# Substitutions in an antibody Fv against a Psychroflexus lumazine-binding protein

The binder covers a patch of strands and adjoining loops on the target, a lumazine-binding protein from Psychroflexus, and reaches a helix at one edge. Aromatic and aliphatic side chains lie here among acidic and basic ones.

Target sequence: MKKAISIAVLLFFSSWQIHAQTADEVVDSFFEALNSKDHQTLGALCLDDMQLHTLSLSDEIVLNSQSKQGFIEGVKSIPEETEIFEKIISKESIVTEHLAQYTLPYSFYVNDKRSHTGINVISLLKTKQGWKISYIADTRKKS

Starting Fv: VH: QVQLVQSGAEVKKPGASVKVSCKASGYFFVTELIHWVRQAPGQGLEWMGYIVFGTGRKKYNEKFRGKATMTSDTSASTAYMELSSLRSDDTAVYYCARGDPRTPALDYWGQGTTVTVSS VL: DIVMTQSPSTLSASVGDRVTITCKASQDIDYELAWYQQKPGKAPKLLISDADSLESGVPSRFSGSGSGTEFTLTISSLQPDDFATYFCQQTLDLRATFGQGTKLEIK

The two are predicted to dock like this:
């Protein structure tokens, strides 16, 4: 009983330090976690009700919508042997005291081969628990 | 503007190790890659691997697995490559290079580090 | 890995000549090809990306063409400064594999 309480306090303290990040650091941590398939860290960076829209620009324009949970389960379902890598081309942002927006053109690789390119838009809000991602939209064009 | 400055030439005996550094000037995104490329005397360019600064993610050319160890120090903006158990056929110029933001093409190269392995 | 094969290995030509260097890929790489120039004792310099797009500051006598599996680098009128070794590299994936090189020697 007493050892379990001490372990829980240490783990909680470590998580608390992560949540003291700036908006830039949250966005950086998001891509580090994505590229490591670290679904637990991804979940911690996002609001519980975060939504994601993806617009695919192939032969037919297709809109896909998913919840935070759908996004996290998608990352969790990627096979261990499959390597993903999102390379951010540039970063443009507007950061205010409680609201931030980032525009992030990217190239996406699966097993080192380019799968598609696009643009991310990531919105963040500064909550009592720190900066959290509130919304993601991205476009996707097969390269 | 990005510049890559490598450590100076090294002369080593067989069986030794060497650590080559590649210092980048300027800002690195967490998704930036540094490639290492070898060129033996009179030979072509041979890709050795890459390392991502932010995550430390690495990919090796299988030929160099176990021979080369890539590391990075994000706070110093420096990538490293260590070669172990040096042999005479490890004599080469070793380049670091950075990819173009949009493609895997290598638009920024270090000046190269000559490693000579002789008895 | 994608294997890149260059020809010829060595090319001798005179100032003013038109020269052509060929690069073949072991699989379809669409337009994902780069060309590099390397002078003795120097690092490679990127000349062309995306098969035919000249990098800034590269003289217009350099041109690239091709798609799929076969690509060419052409120098329309060879200058003394063009004496170098030329490499192709596939840019389809992050594994930066190169052709073996073509040494261009001036007669």
């Amino acid at each position: 009983m007493k050892k379990a309480i001490s372990i829980a306090v240490l783990l909680f303290f470590s998580s608390w330090q992560i949540h003291a990040q700036t908006a830039d650091e949250v966005v950086d941590s998001f891509f580090e976690a994505l590229n490591s398939k670290d679904h637990q860290t991804l979940g911690a960076l996002c609001l519980d009700d975060m939504q994601l829209h993806t617009l695919s620009l192939s032969d037919e324009i297709v809109l896909n919508s998913q919840s935070k949970q759908g996004f996290i389960e998608g990352v969790k379902s990627i096979p261990e042997e499959t390597e993903i890598f999102e390379k951010i081309i540039s970063k443009e942002s507007i950061v205010t005291e409680h609201l931030a927006q980032y525009t992030l053109p990217y190239s996406f690789y699966v097993n080192d081969k380019r799968s598609h390119t696009g643009i991310n838009v990531i919105s963040l809000l500064k909550t009592k628990q720190g900066w959290k991602i509130s919304y993601i939209a991205d476009t996707r064009k097969k390269s | 503007q990005v510049q890559l400055v490598q450590s100076g030439a090294e002369v080593k005996k067989p069986g030794a190790s060497v650590k080559v550094s590649c210092k980048a000037s300027g800002y690195f995104f967490v998704t930036e890659l540094i490639h290492w490329v070898r060129q033996a005397p009179g030979q072509g360019l041979e890709w050795m691997g890459y390392i991502v600064f932010g995550t430390g993610r690495k990919k090796y050319n299988e030929k160099f697995r176990g021979k080369a160890t890539m590391t990075s120090d994000t706070s110093a903006s420096t990538a490293y490559m260590e070669l172990s158990s040096l042999r005479s056929d490890d004599t080469a110029v070793y380049y670091c290079a950075r990819g173009d933001p949009r493609t895997p093409a290598l638009d920024y190269w270090g000046q190269g580090t000559t490693v000579t392995v002789s008895s | 890995d994608i294997v890149m094969t260059q020809s010829p290995s060595t090319l001798s030509a005179s100032v003013g000549d038109r020269v052509t260097i060929t690069c073949k890929a072991s699989q379809d790489i669409d337009y994902e090809l780069a060309w590099y120039q390397q002078k003795p004792g120097k690092a490679p310099k990127l000349l062309i990306s995306d098969a035919d797009s000249l990098e800034s500051g590269v003289p217009s006598r350099f041109s690239g063409s091709g798609s799929g599996t076969e690509f060419t680098l052409t120098i329309s009128s060879l200058q003394p400064d063009d004496f170098a070794t030329y490499f192709c590299q596939q840019t389809l994936d992050l594994r930066a594999t190169f052709g073996q090189g073509t040494k261009l020697e001036i007669k």

All structures and binding outcomes here come from computation rather than measurement. HC and LC mark the binder's heavy and light chains, each numbered sequentially rather than by an antibody scheme.

## 1. HC proline 104 to aspartate

HC Pro104, in CDR-H3, only grazes target Tyr109 and Arg114. Aspartate versus the starting design in predicted binding: a large advantage to the variant, which becomes the current lead.

HC Asp104 forms salt bridges with target Lys87 and Arg114, and both hydrogen-bonds to and rests against Tyr109. The gain probably comes from placing a carboxylate between two positive groups, where proline offers no charge.

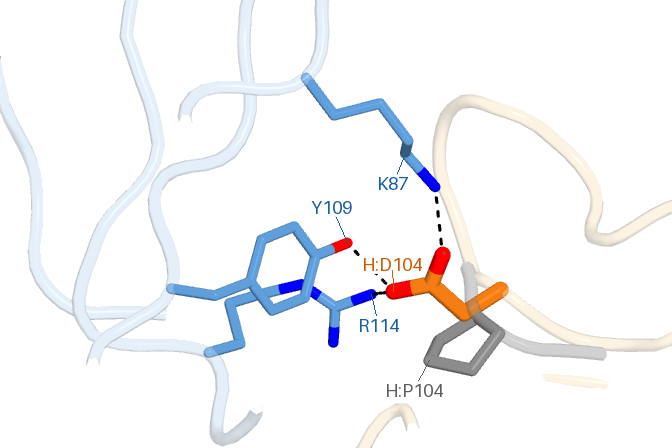
HC proline 104 to aspartate beside target Lys87, Tyr109 and Arg114, with the old side chain gray, the new one orange and target residues blue. Only one of the repeated predictions is pictured each time, with dashes for its possible hydrogen bonds; some don't hold up in repeat predictions, and the text doesn't count them.

## 2. HC lysine 59 to histidine

HC Lys59, in CDR-H2, makes salt bridges with target Glu83 and Asp112. Taken on its own, the substitution appears to disfavor binding in the model, and lysine stays.

Histidine still reaches both acids, but through hydrogen bonds and packing. Being mostly neutral, it is likely a poorer partner for two carboxylates than a full positive charge.

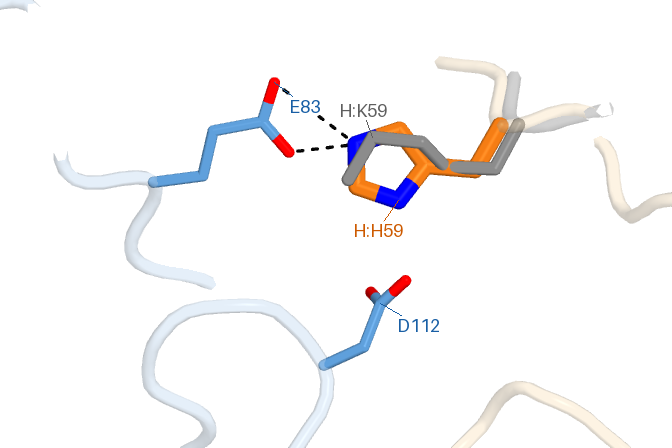
HC lysine 59 to histidine, with target Glu83 and Asp112.

## 3. HC arginine 102 to glutamate

HC Arg102, in CDR-H3, brushes target Ile89, Ser107 and Arg114. The predicted outcome for glutamate is a loss of affinity, so the current lead stands.

Glutamate lies against target Ile89, while HC Leu33 loses touch with target Lys87. No salt bridge is broken, and the contacts do not clearly explain the loss.

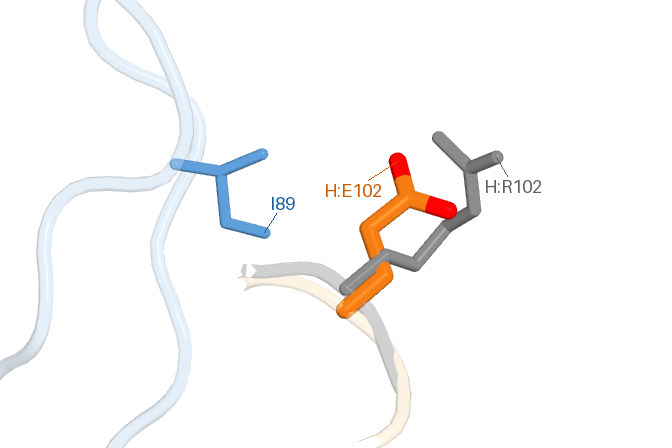
HC arginine 102 to glutamate, with target Ile89.

## 4. HC tyrosine 50 to isoleucine

HC Tyr50, in CDR-H2, sits against target Asp112 and hydrogen-bonds to it. With isoleucine, the modelled interaction is severely undermined, and tyrosine is retained.

Isoleucine makes no lasting contact with the target. It is shorter and has no hydroxyl, so the position seems to need both reach and a hydrogen-bond donor for the carboxylate.

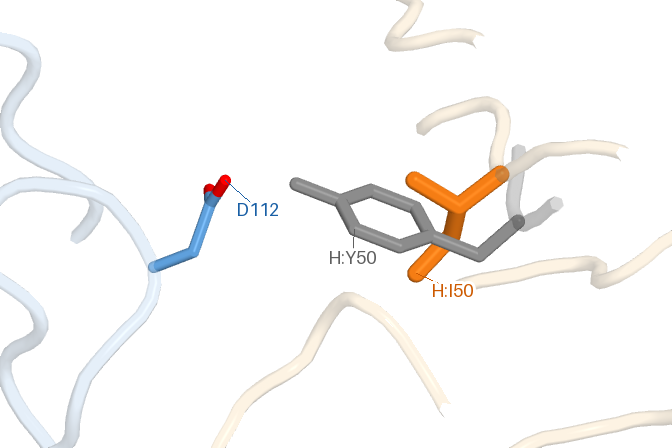
HC tyrosine 50 to isoleucine, with target Asp112.

## 5. HC phenylalanine 29 to leucine

In the current lead, HC Phe29 of CDR-H1 contacts target Ile88 and Lys91. Should leucine replace it, recognition of the target is predicted to improve. The substitution is carried forward.

Leucine nestles against target Ile88 and Ile89. HC Val30 also gains contact with target Asp28, and HC Arg102 with target Ile89, although two hydrogen bonds to target Arg114 disappear. A smaller aliphatic side chain may fit the pair of isoleucines better than a ring does.

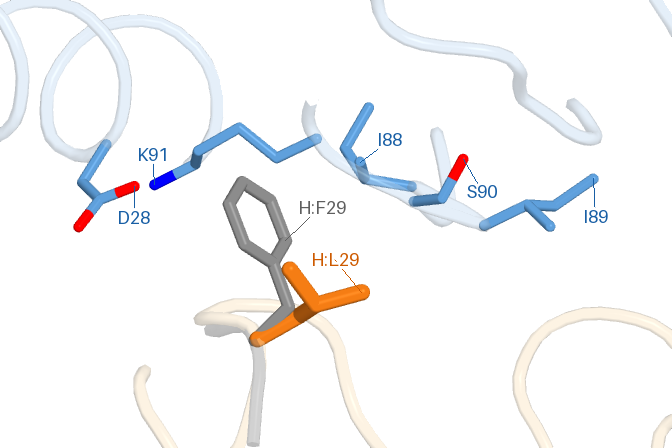
HC phenylalanine 29 to leucine, with target Asp28, Ile88, Ile89, Ser90 and Lys91.

## 6. HC arginine 57 to serine

HC Arg57, in CDR-H2, engages three target residues: Glu83 by a salt bridge, Ile84 by a hydrogen bond to its backbone, and Phe85 by packing. The serine variant's computed affinity is lower than that of the current lead, so arginine stays.

Serine holds none of these contacts, presumably because it is too short to span the gap to the strand.

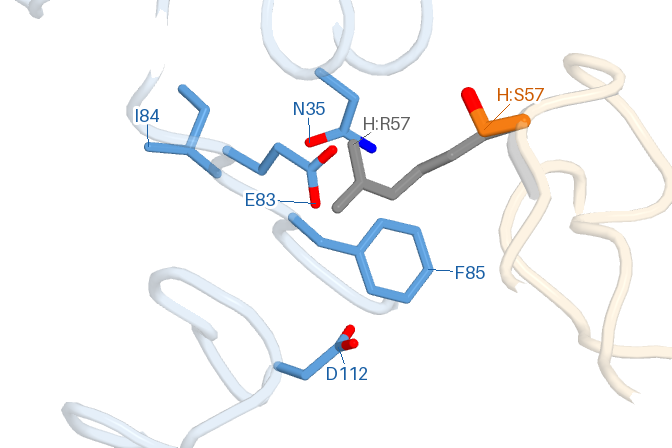
HC arginine 57 to serine, with target Asn35, Glu83, Ile84, Phe85 and Asp112.

## 7. LC glutamate 32 to tyrosine

LC Glu32, in CDR-L1, forms a salt bridge with target Arg114. Tyrosine versus the current lead in predicted binding: advantage to the variant, which takes over.

The ring lies against target Arg114, which also gains a backbone hydrogen bond with HC Arg102. LC Gln27 picks up a hydrogen bond to target Lys113, while HC Arg57 loses its salt bridge to target Glu83. Because HC Asp104 already pairs with target Arg114, an aromatic face may serve that arginine better than a second acid.

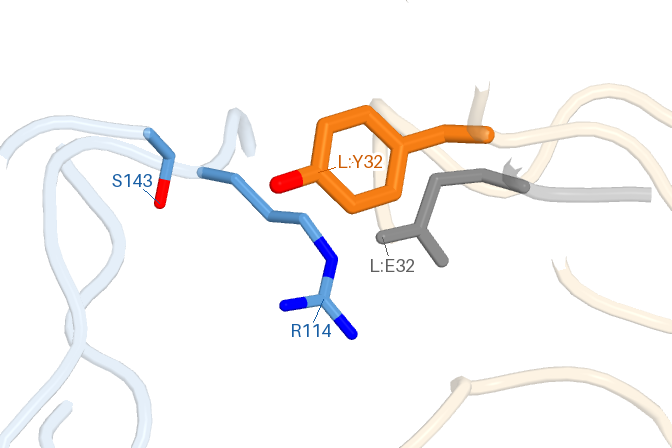
LC glutamate 32 to tyrosine, with target Arg114 and Ser143.

## 8. LC glutamine 27 to tryptophan

LC Gln27, in CDR-L1, now hydrogen-bonds to target Lys113. Taken on its own, tryptophan appears binding-neutral in the model and is not adopted.

Tryptophan finds no stable partner on the target. Target Lys113 instead forms a salt bridge with LC Asp93, but also sits near the like charge of LC Arg95. These changes may roughly cancel.

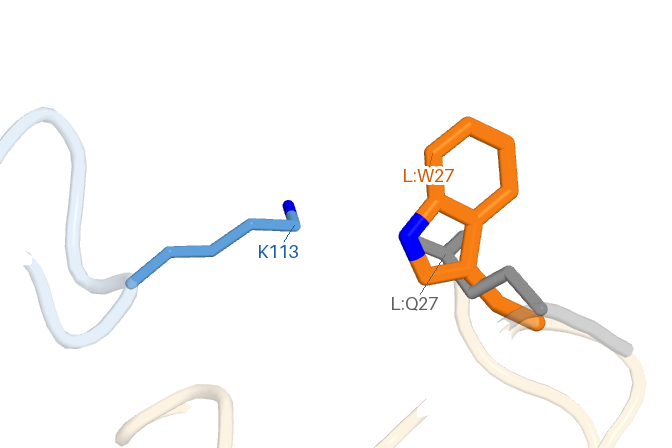
LC glutamine 27 to tryptophan, with target Lys113.

## 9. HC threonine 55 to serine

HC Thr55, in CDR-H2, leans on Glu32 of the target's helix. The predicted outcome for serine is essentially no change in affinity, and threonine remains.

Serine keeps the same contact, which suggests that threonine's methyl group contributes little.

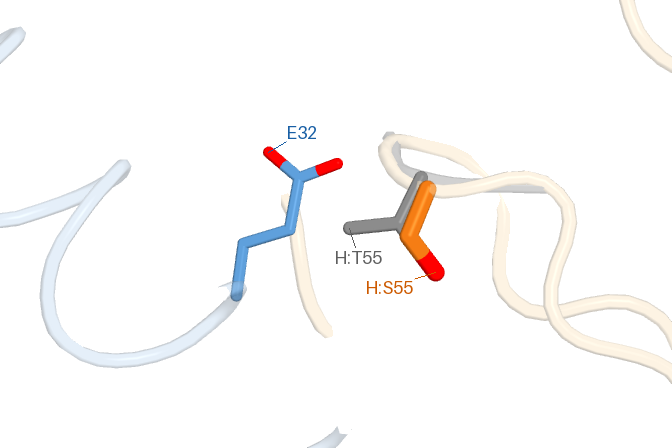
HC threonine 55 to serine, with target Glu32.

## 10. LC leucine 94 to alanine

LC Leu94, in CDR-L3, fits against target Phe85, Tyr109 and Asp112, and shares a backbone-to-backbone hydrogen bond with the last. Owing to this substitution, the computed interaction is greatly undermined. Leucine is kept.

Alanine preserves the hydrogen bond but none of the packing, and HC Leu33, Tyr50 and Asp104 lose some packing too. Leucine's bulk probably fills the space beside the target's aromatic rings and helps seat the surrounding residues.

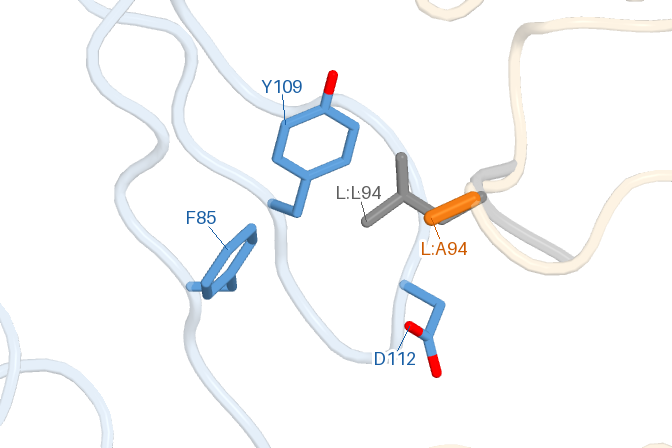
LC leucine 94 to alanine, with target Phe85, Tyr109 and Asp112.

## 11. HC aspartate 104 to phenylalanine

HC Asp104 pairs with target Lys87 and Arg114 and hydrogen-bonds to Tyr109. Should phenylalanine take its place, recognition is expected to deteriorate sharply, so the current lead holds.

The variant cannot be placed reliably on the target, leaving its contacts unknown. Both proline and phenylalanine fare far worse than aspartate, which points to the missing carboxylate, though the ring's bulk may add a penalty.

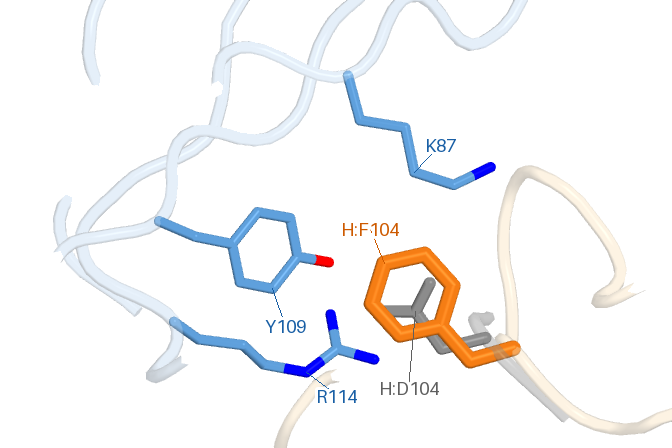
HC aspartate 104 to phenylalanine, with target Lys87, Tyr109 and Arg114.

## 12. HC threonine 103 to asparagine

HC Thr103, in CDR-H3, makes only glancing contact with target Arg114. The asparagine variant's predicted affinity seems about the same as the current lead's, and threonine stays.

Asparagine engages that arginine just as lightly, so neither side chain is likely to add much.

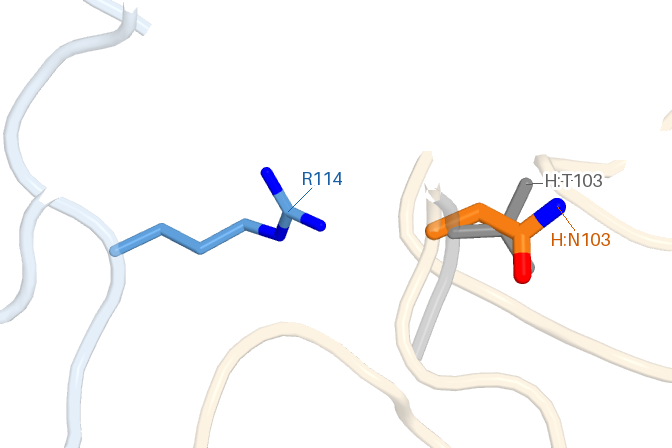
HC threonine 103 to asparagine, with target Arg114.

## 13. HC threonine 55 to isoleucine

HC Thr55 still rests on target Glu32. Isoleucine versus the current lead in modelled binding: a tie, so the substitution is set aside.

Isoleucine maintains that contact. Together with the serine result, this suggests that neither the hydroxyl nor a modest change in size matters here.

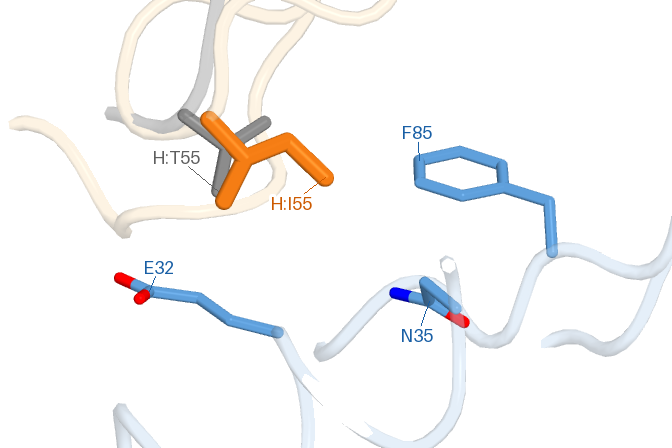
HC threonine 55 to isoleucine, with target Glu32, Asn35 and Phe85.

## 14. HC glycine 54 to histidine

HC Gly54, in CDR-H2, has no persistent contact with the target. Taken on its own, histidine is predicted to favor binding, and it joins the current lead.

Histidine has no steady partner either, and the only contact change is that HC Leu33 parts from target Lys87. The contacts do not explain the gain; an effect on loop conformation is one possibility.

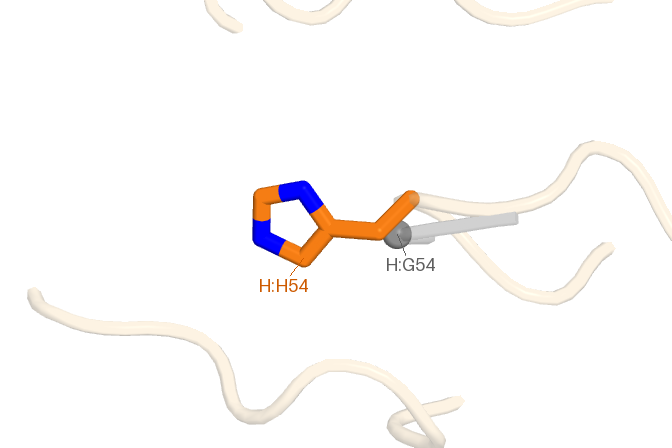
HC glycine 54 to histidine, with no target residue near enough to be drawn.

## 15. HC aspartate 100 to serine

HC Asp100, in CDR-H3, just skims target Lys87. The predicted outcome for serine is no appreciable change in affinity, and aspartate is retained.

Serine makes a backbone hydrogen bond with target Lys87. The aspartate forms no salt bridge with that lysine, which may be why its charge is dispensable.

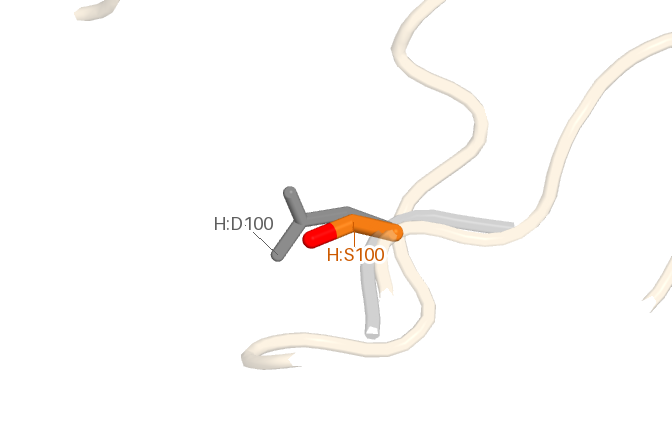
HC aspartate 100 to serine, with no target residue near enough to be drawn.

## The best design

The best design overall is the variant from trial 14. It combines HC Leu29, HC His54, HC Asp104 and LC Tyr32. Its interface is confidently modelled, and its predicted binding is far better than that of the starting Fv.

Final Fv: VH: QVQLVQSGAEVKKPGASVKVSCKASGYFLVTELIHWVRQAPGQGLEWMGYIVFHTGRKKYNEKFRGKATMTSDTSASTAYMELSSLRSDDTAVYYCARGDPRTDALDYWGQGTTVTVSS VL: DIVMTQSPSTLSASVGDRVTITCKASQDIDYYLAWYQQKPGKAPKLLISDADSLESGVPSRFSGSGSGTEFTLTISSLQPDDFATYFCQQTLDLRATFGQGTKLEIK

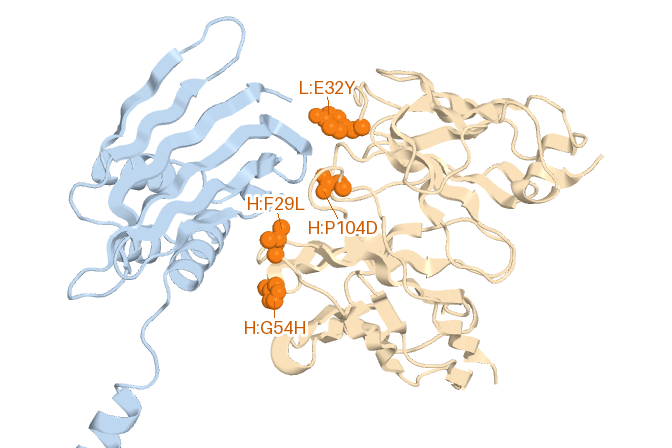
The whole final complex, with the target pale blue, the binder pale orange and the side chains that differ from the start as orange spheres.

## What this target wants from a binder

The predictions most strongly favor three features: a carboxylate at HC 104 amid target Lys87, Tyr109 and Arg114; a tyrosine at HC 50 that reaches target Asp112; and a leucine-sized hydrophobic side chain at LC 94 against target Phe85 and Tyr109.

Around that core, they favor long basic side chains at HC 57 and HC 59, the first reaching target Ile84 and Phe85 and the second pairing with target Glu83 and Asp112. They also prefer tyrosine to glutamate at LC 32 beside target Arg114, and leucine to phenylalanine at HC 29 beside target Ile89. Histidine is favored over glycine at HC 54 for unclear reasons.

The substitutions tried at HC 55, HC 100, HC 103 and LC 27 make little predicted difference. The predictions argue against removing the acid at HC 104, shortening HC 50, HC 57 or LC 94, weakening the positive charge at HC 59, or replacing arginine with glutamate at HC 102.